Ribosome-binding factor A is a bacterial protein that helps the small ribosomal subunit mature. Here it is the target of a nanobody.

Target sequence: MSIRTQRIGKEIQRIISDLLLKGELHDPRFAGMISFTKVDVAPDIRSAKVFYSCLGDEMELAATAEAIESARGFIQSEVAAQLVIRYSPKLSFHRDDSIAYGDKIERMLDKMVLDDD

Starting nanobody: EVQLVESGGGLVQPGGSLRLSCAASGFTFRKSVMAWFRQAPGKEREFVAESIGNIPAFYGASVVGRFTMSRDDSKNTVYLQMNSLRAEDTAVYYCAANVEGLEDDSYDYWGQGTLVTVSS

This is the structural model for those sequences.
Amino acid sequence: MSIRTQRIGKEIQRIISDLLLKGELHDPRFAGMISFTKVDVAPDIRSAKVFYSCLGDEMELAATAEAIESARGFIQSEVAAQLVIRYSPKLSFHRDDSIAYGDKIERMLDKMVLDDD
Amino acid sequence: EVQLVESGGGLVQPGGSLRLSCAASGFTFRKSVMAWFRQAPGKEREFVAESIGNIPAFYGASVVGRFTMSRDDSKNTVYLQMNSLRAEDTAVYYCAANVEGLEDDSYDYWGQGTLVTVSS
């Protein structure tokens, strides 16, 4: 993994995360908390794997995955428009199922206040 | 046909500032990878800064916070603004470009260099 591909990946991640933060991903299936956690750019810079994490049960996770795939064309177009380099990498989307994701969910649930008064 | 011409080198006092330019021709500049390197006498060539199209510039650890790289696509020129100069910044500064591909942190073309001397 070269420094150059890492920097391109970070910029792609920033662009996509910014679309989410500005509400430009309008699909109502973007339920709950989602983040784009990593972008791995291939050595030839022609493709990139976009990893995301999402809070939710299996139904919510499936809905988010469908929303991302439905938004693929828009996300690809925005990255191509904002990333001024020789190639616009073709994006694929992958869920990040790491242990860190599980720990993140547990910490958020622990912060929820449940009052059984 | 590809040419990279550095300019702006000279003698400057410690703590001073200097702006280097690298005029590029013979290739499509806007989407190119442009970089600055330097080589002090008796030392290996050292990475200074790199610009990939519109991606924020990346800096070597010895210069981050003091040097700023920029590009002007209308003039096919990259700049290196060097502030808070130190004696250790004395070197020949080279402009480099990658115009064929993006892989492997490589550079296809190099300029002839411009000398910067920081004299105490």

The site joins a helix bearing the target's Ile3, Arg4, Arg7, Ile8 and Glu11 with its Ile45 and the stretch from Gln82 to Tyr87, mixing positive charges with greasy side chains. Numbering runs sequentially along each chain, without an antibody scheme. Every structure and binding effect below is a computed estimate, not a measurement. Each round alters the template, meaning the best design so far.

What do I52V and P56K in CDR2, with E100W and D105Q in CDR3, do?

Prediction: Computed binding goes down, so the starting design stays the template. The shorter Val52 keeps the target's Arg4 but loses Arg7. Neutral Gln105 gives up aspartate's salt bridge to Arg4 and its hydrogen bonds to the target backbone, probably outweighing Trp100's new backbone bond to Arg86.

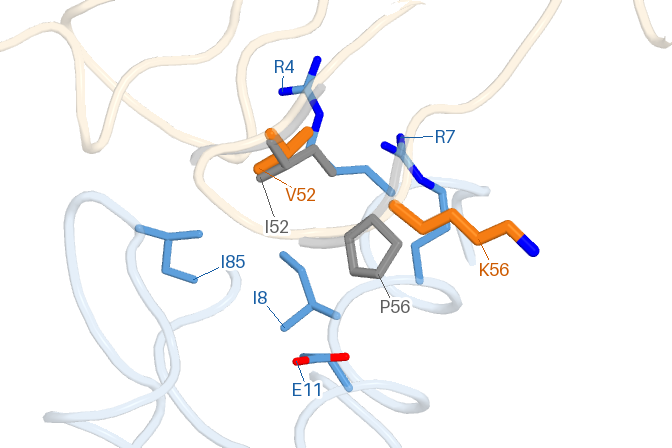
I52V and P56K near Arg4 and Arg7, with old side chains gray, new ones orange and target residues blue. Throughout, dashed lines are the polar contacts of just the one model drawn; the text follows the consensus of the predictions, so the two can differ.

How about F58L in CDR2 with L102W in CDR3?

Prediction: The pair is predicted to be helpful and enters the template. Tryptophan keeps leucine's contacts with the target's Ile45, Ile85, Arg86 and Tyr87 and also reaches Ile8, plausibly filling that greasy patch better. Leu58 holds on to Arg7 but lets go of Ile3.

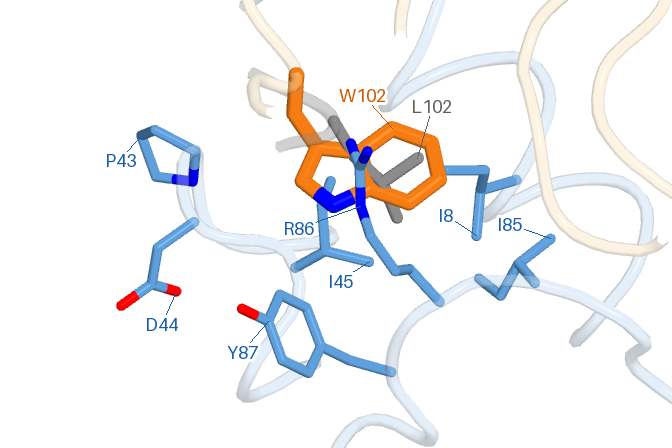
L102W among Ile8, Ile45, Ile85, Arg86 and Tyr87.

What follows from I52V with L58S?

Prediction: These are predicted to destabilize the complex and are dropped. Ser58 adds a hydrogen bond to the target's Arg7, but Val52 again loses that residue. Isoleucine's extra carbon may matter for covering the arginine's hydrocarbon stem.

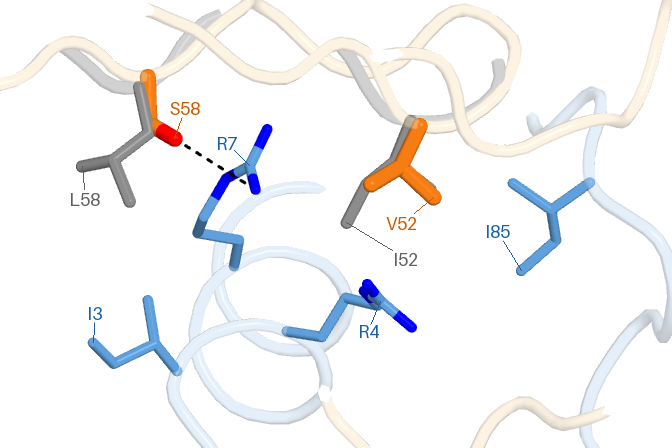
I52V and L58S beside Arg4 and Arg7.

And N98D with W102I, both in CDR3?

Prediction: Computed binding goes up, and both are kept. Asp98 turns a simple contact with the target's Arg4 into a salt bridge, while the binder's Glu100 gains a salt bridge to Arg86 and a hydrogen bond to Tyr87. Ile102 retains only Tyr87, so the new charge pairs seem to outweigh the lost packing.

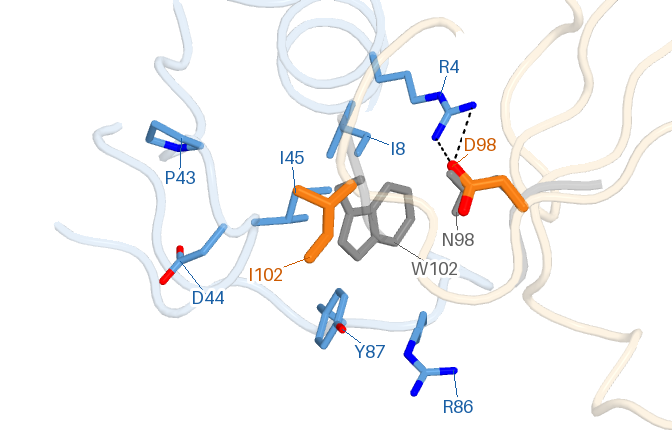
W102I and N98D with Arg4, Ile45, Arg86 and Tyr87.

What happens with V33D in CDR1 and I52Y, G53F and N54L in CDR2?

Prediction: The set is predicted to be very harmful and is discarded. No reliable binding arrangement emerges, so any explanation rests on the template. There, Val33 and Ile52 lie against the target's Arg4, and Asn54 hydrogen-bonds to the backbone of Gln82 and Val84, which a leucine side chain cannot do.

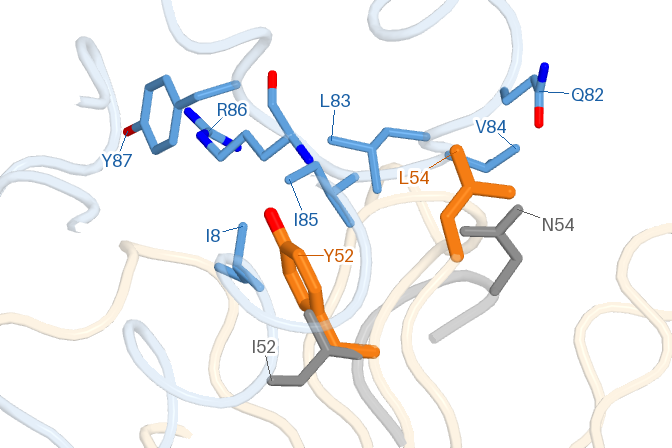
I52Y and N54L near Gln82 to Tyr87, with the variant laid onto the earlier design's pose.

What about N54T and A57E in CDR2?

Prediction: Computed binding falls, and the template stands. Threonine loses all of Asn54's hydrogen bonds to the target's Gln82 and Val84, and the neighboring Ile55 slips off Ile85. Glu57, despite its charge, only grazes Arg7, as alanine did.

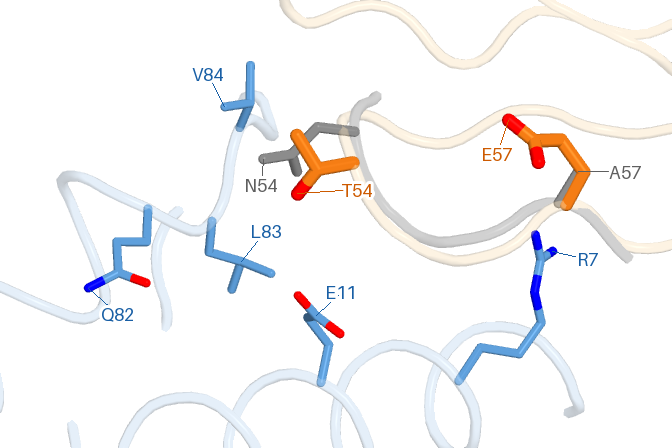
N54T and A57E with Arg7, Glu11, Gln82 and Val84.

Where do N54H, L58V, E100N and I102D lead?

Prediction: They are predicted to destabilize the complex severely and are rejected. His54 touches the target's Val84 without asparagine's hydrogen bonds, although Val58 keeps Arg7. Asn100 forfeits the links to Arg86 and Tyr87, and Asp102 leaves Tyr87, bringing a charge near a largely greasy patch.

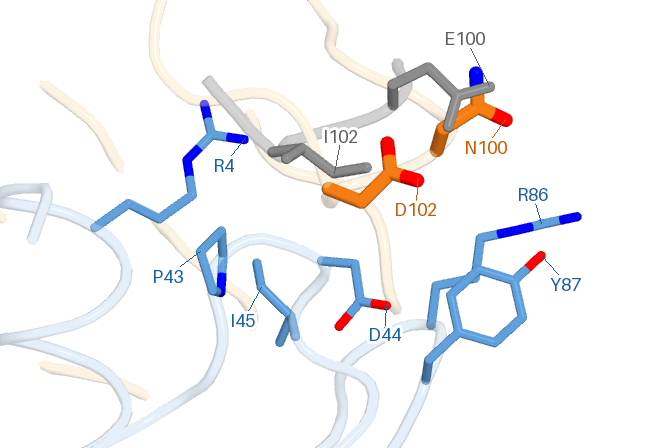
I102D and E100N near Ile45, Arg86 and Tyr87.

How do K31Y, G53N, G101A and D104E, spread over all three CDRs, fare?

Prediction: The combination is predicted to be harmful and is left behind. Tyr31 keeps lysine's contacts, Asn53 meets the target's Val84, Ala101 stays peripheral and Glu104 adds a hydrogen bond to Ser2. The cost may lie nearby: the binder's Asn54 loses its backbone-to-backbone bond with Val84, Ile55 loses Ile85, and Glu100 loses its salt bridge.

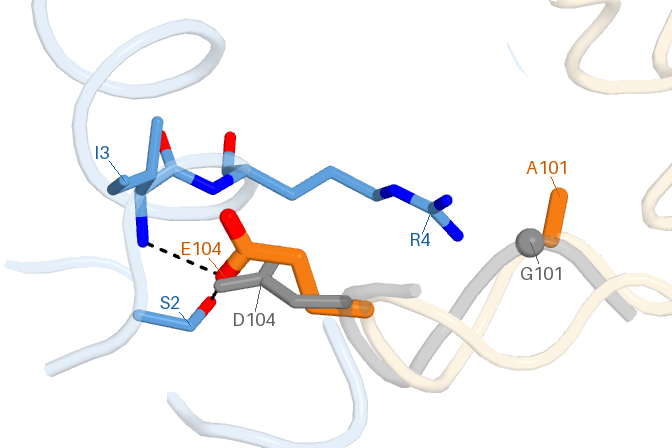
D104E and G101A by Ser2, Ile3 and Arg4.

What if K31Y is paired with E50Y in CDR2?

Prediction: Computed binding drops sharply, so neither is kept. Tyr31 again preserves its contacts. Glu50, however, formed salt bridges with both Arg4 and Arg7 of the target, and uncharged tyrosine merely rests against Arg4. That lost pairing is the likeliest cause.

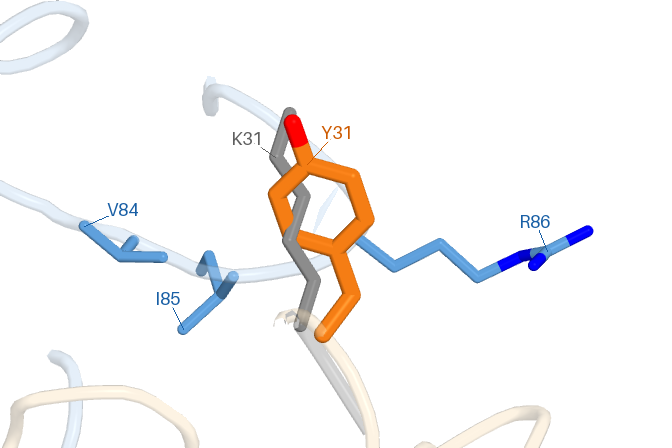
K31Y against Val84, Ile85 and Arg86.

What comes of P56D in CDR2 and V99I in CDR3?

Prediction: The pair is predicted to be harmless but brings no gain, so the template stays. These positions bond to the target's Arg7 and Arg86, respectively, through their own backbone, and both bonds survive the new side chains.

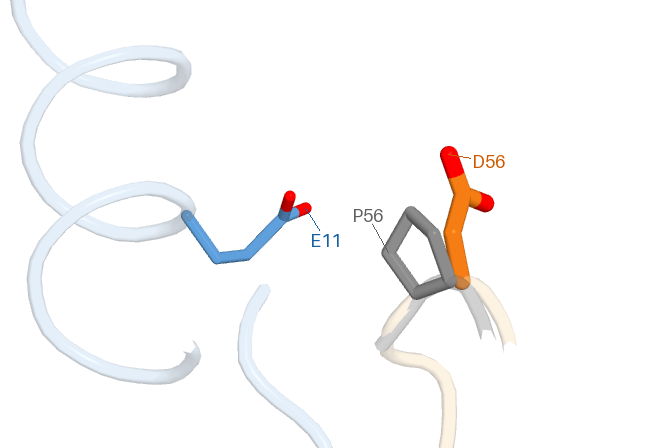
P56D near Glu11.

And E100D with G101Y in CDR3?

Prediction: Computed binding is about level, and the template is unchanged. The shorter Asp100 loses the bonds to the target's Arg86 and Tyr87, while Tyr101 settles against Ile45 and Arg86, where glycine offered little. Gain and loss may cancel.

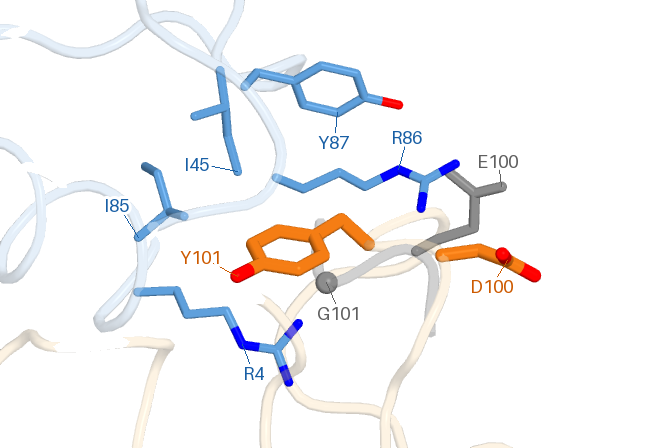
E100D and G101Y with Ile45, Arg86 and Tyr87.

What do K31R, S51Y, A57P and V99W do together?

Prediction: They are predicted to stabilize the complex, and all four join the template. In CDR1, Arg31 keeps lysine's packing and adds hydrogen bonds to the backbone of the target's Ile85 and Arg86. Trp99 trades a backbone bond for packing against Arg86, a good partner for aromatic rings. Tyr51 and Pro57 hardly reach the target, and no single change can be credited.

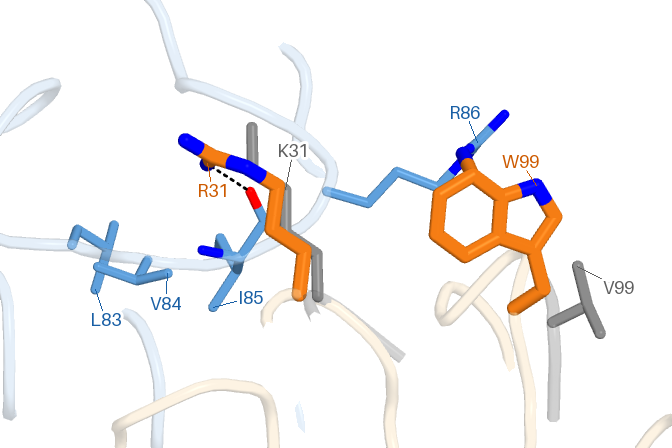
K31R and V99W along Val84, Ile85 and Arg86.

How about E50Q and P56A?

Prediction: Computed binding goes down steeply, and both are discarded. Glutamine has nearly glutamate's shape and hydrogen-bonds to the target's Arg7, but both salt bridges vanish. Since Ala56 keeps its backbone bond, the missing charge looks responsible.

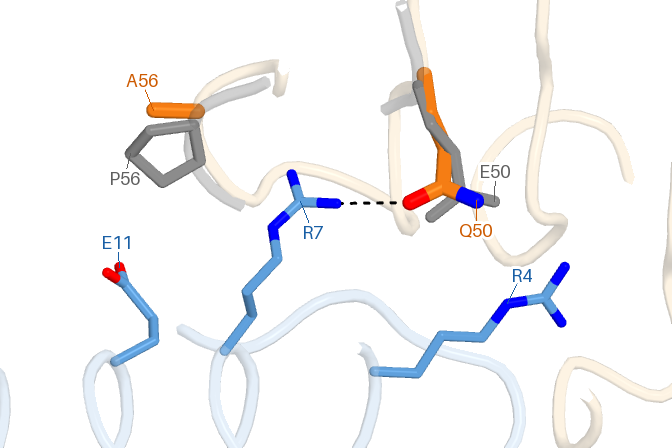
E50Q and P56A near Arg4, Arg7 and Glu11.

What about Y51D and I55V in CDR2?

Prediction: This pair is predicted to be very harmful and is set aside. The variant has no dependable placement on the target. In the template, Ile55 nestles among the target's Ile8, Glu11, Leu83 and Ile85, a space valine might underfill. Asp51 could also disturb the loop, though the contacts cannot tell.

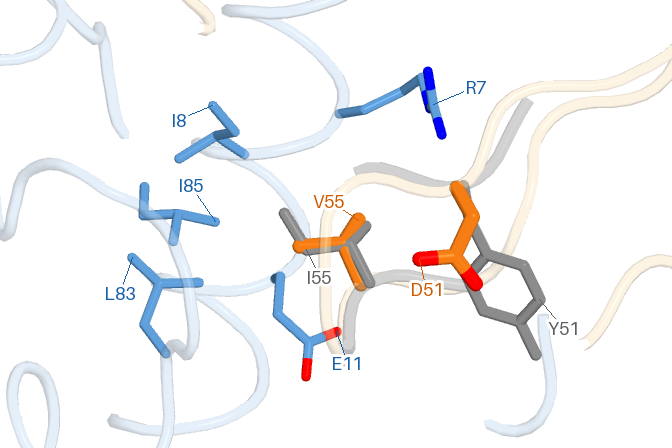
I55V and Y51D with Ile8, Glu11, Leu83 and Ile85.

What is the effect of G101R and I102Y in CDR3?

Prediction: Computed binding rises, making this the new template. Where isoleucine touched only the target's Tyr87, Tyr102 also covers Ile45, Ile85 and Arg86 and hydrogen-bonds to the Arg86 backbone. Arg101 has no lasting contact, so tyrosine is the likelier contributor. The gain comes despite Glu100 losing its salt bridge.

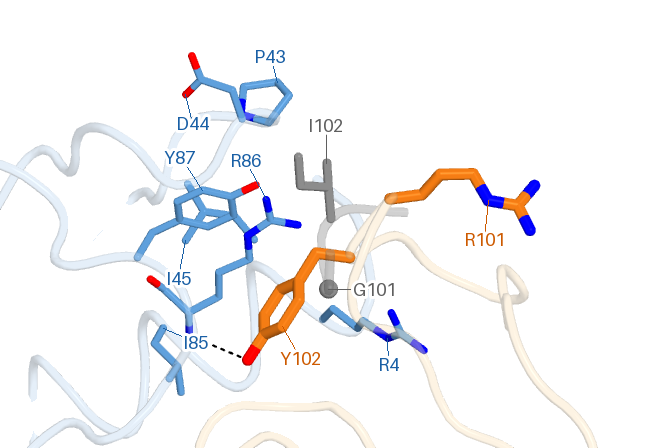
I102Y and G101R with Ile45, Ile85, Arg86 and Tyr87.

How do N54R and P56F fare?

Prediction: They are predicted to destabilize the complex greatly, and the template holds. Phe56 keeps the backbone bond to the target's Arg7. Arg54 keeps its own with Val84 but loses asparagine's side-chain bonds to the Gln82 and Val84 backbone, which apparently suit a short amide.

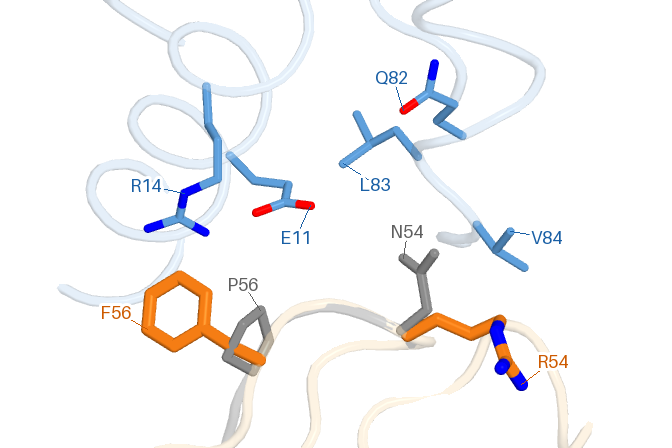
N54R and P56F near Glu11, Gln82 and Val84.

What happens with V33T and G53D?

Prediction: Computed binding plunges, and neither is adopted. With no trustworthy model of the complex, the reason is uncertain. Threonine makes Val33's contact surface for the target's Arg4 more polar, and aspartate may crowd the loop where Gly53 skims Val84 and Ile85.

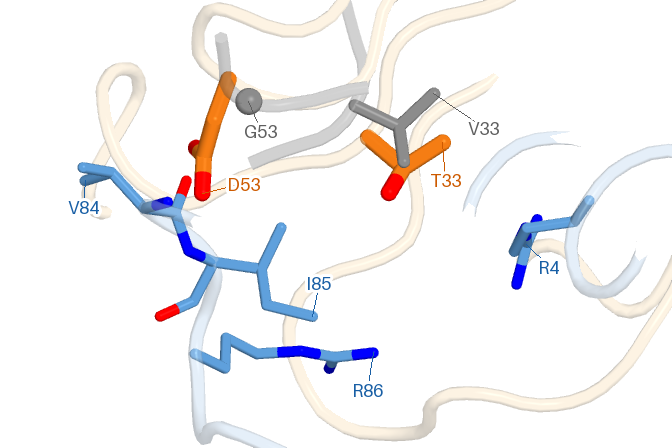
G53D and V33T near Arg4, Val84 and Ile85.

The best design comes from the G101R and I102Y round. It carries K31R, S51Y, A57P, F58L, N98D, V99W, G101R and L102Y relative to the start, with far better predicted binding and a confidently modelled interface.

Final nanobody: EVQLVESGGGLVQPGGSLRLSCAASGFTFRRSVMAWFRQAPGKEREFVAEYIGNIPPLYGASVVGRFTMSRDDSKNTVYLQMNSLRAEDTAVYYCAADWERYEDDSYDYWGQGTLVTVSS

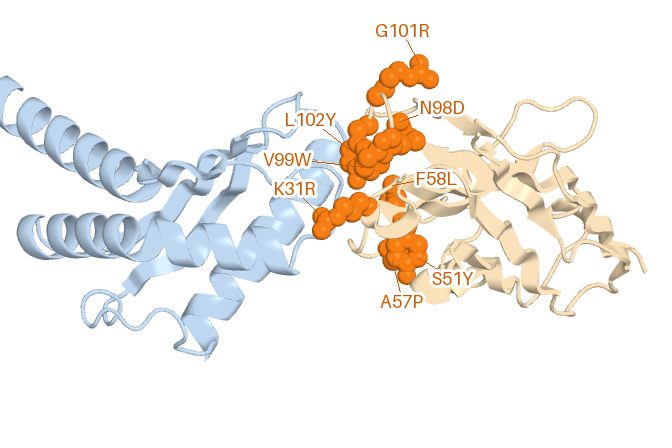
The final complex, with the target pale blue, the binder pale orange and side chains that differ from the start as orange spheres.

For this target, the predictions favor acids around its Arg4 and Arg7: the binder's Glu50 bridges both, Asp98 pairs with Arg4, and Asp104 holds the nearby backbone. They favor Asn54 and Arg31 for hydrogen bonding along the target's Gln82 to Arg86 backbone. Hydrophobic side chains complete the fit, with Val33 and Ile52 on the arginine stems, Ile55 between the target's Ile8 and Ile85, Trp99 against Arg86, and Tyr102 across Ile45, Ile85 and Tyr87.

They disfavor neutralizing the binder's Glu50, replacing Asn54 or Gly53, shortening Ile52 or Ile55, and placing an acid at 102, although each was tried only alongside other changes. Binder positions 56 and 100 appear more flexible, since both can engage the target through their backbone.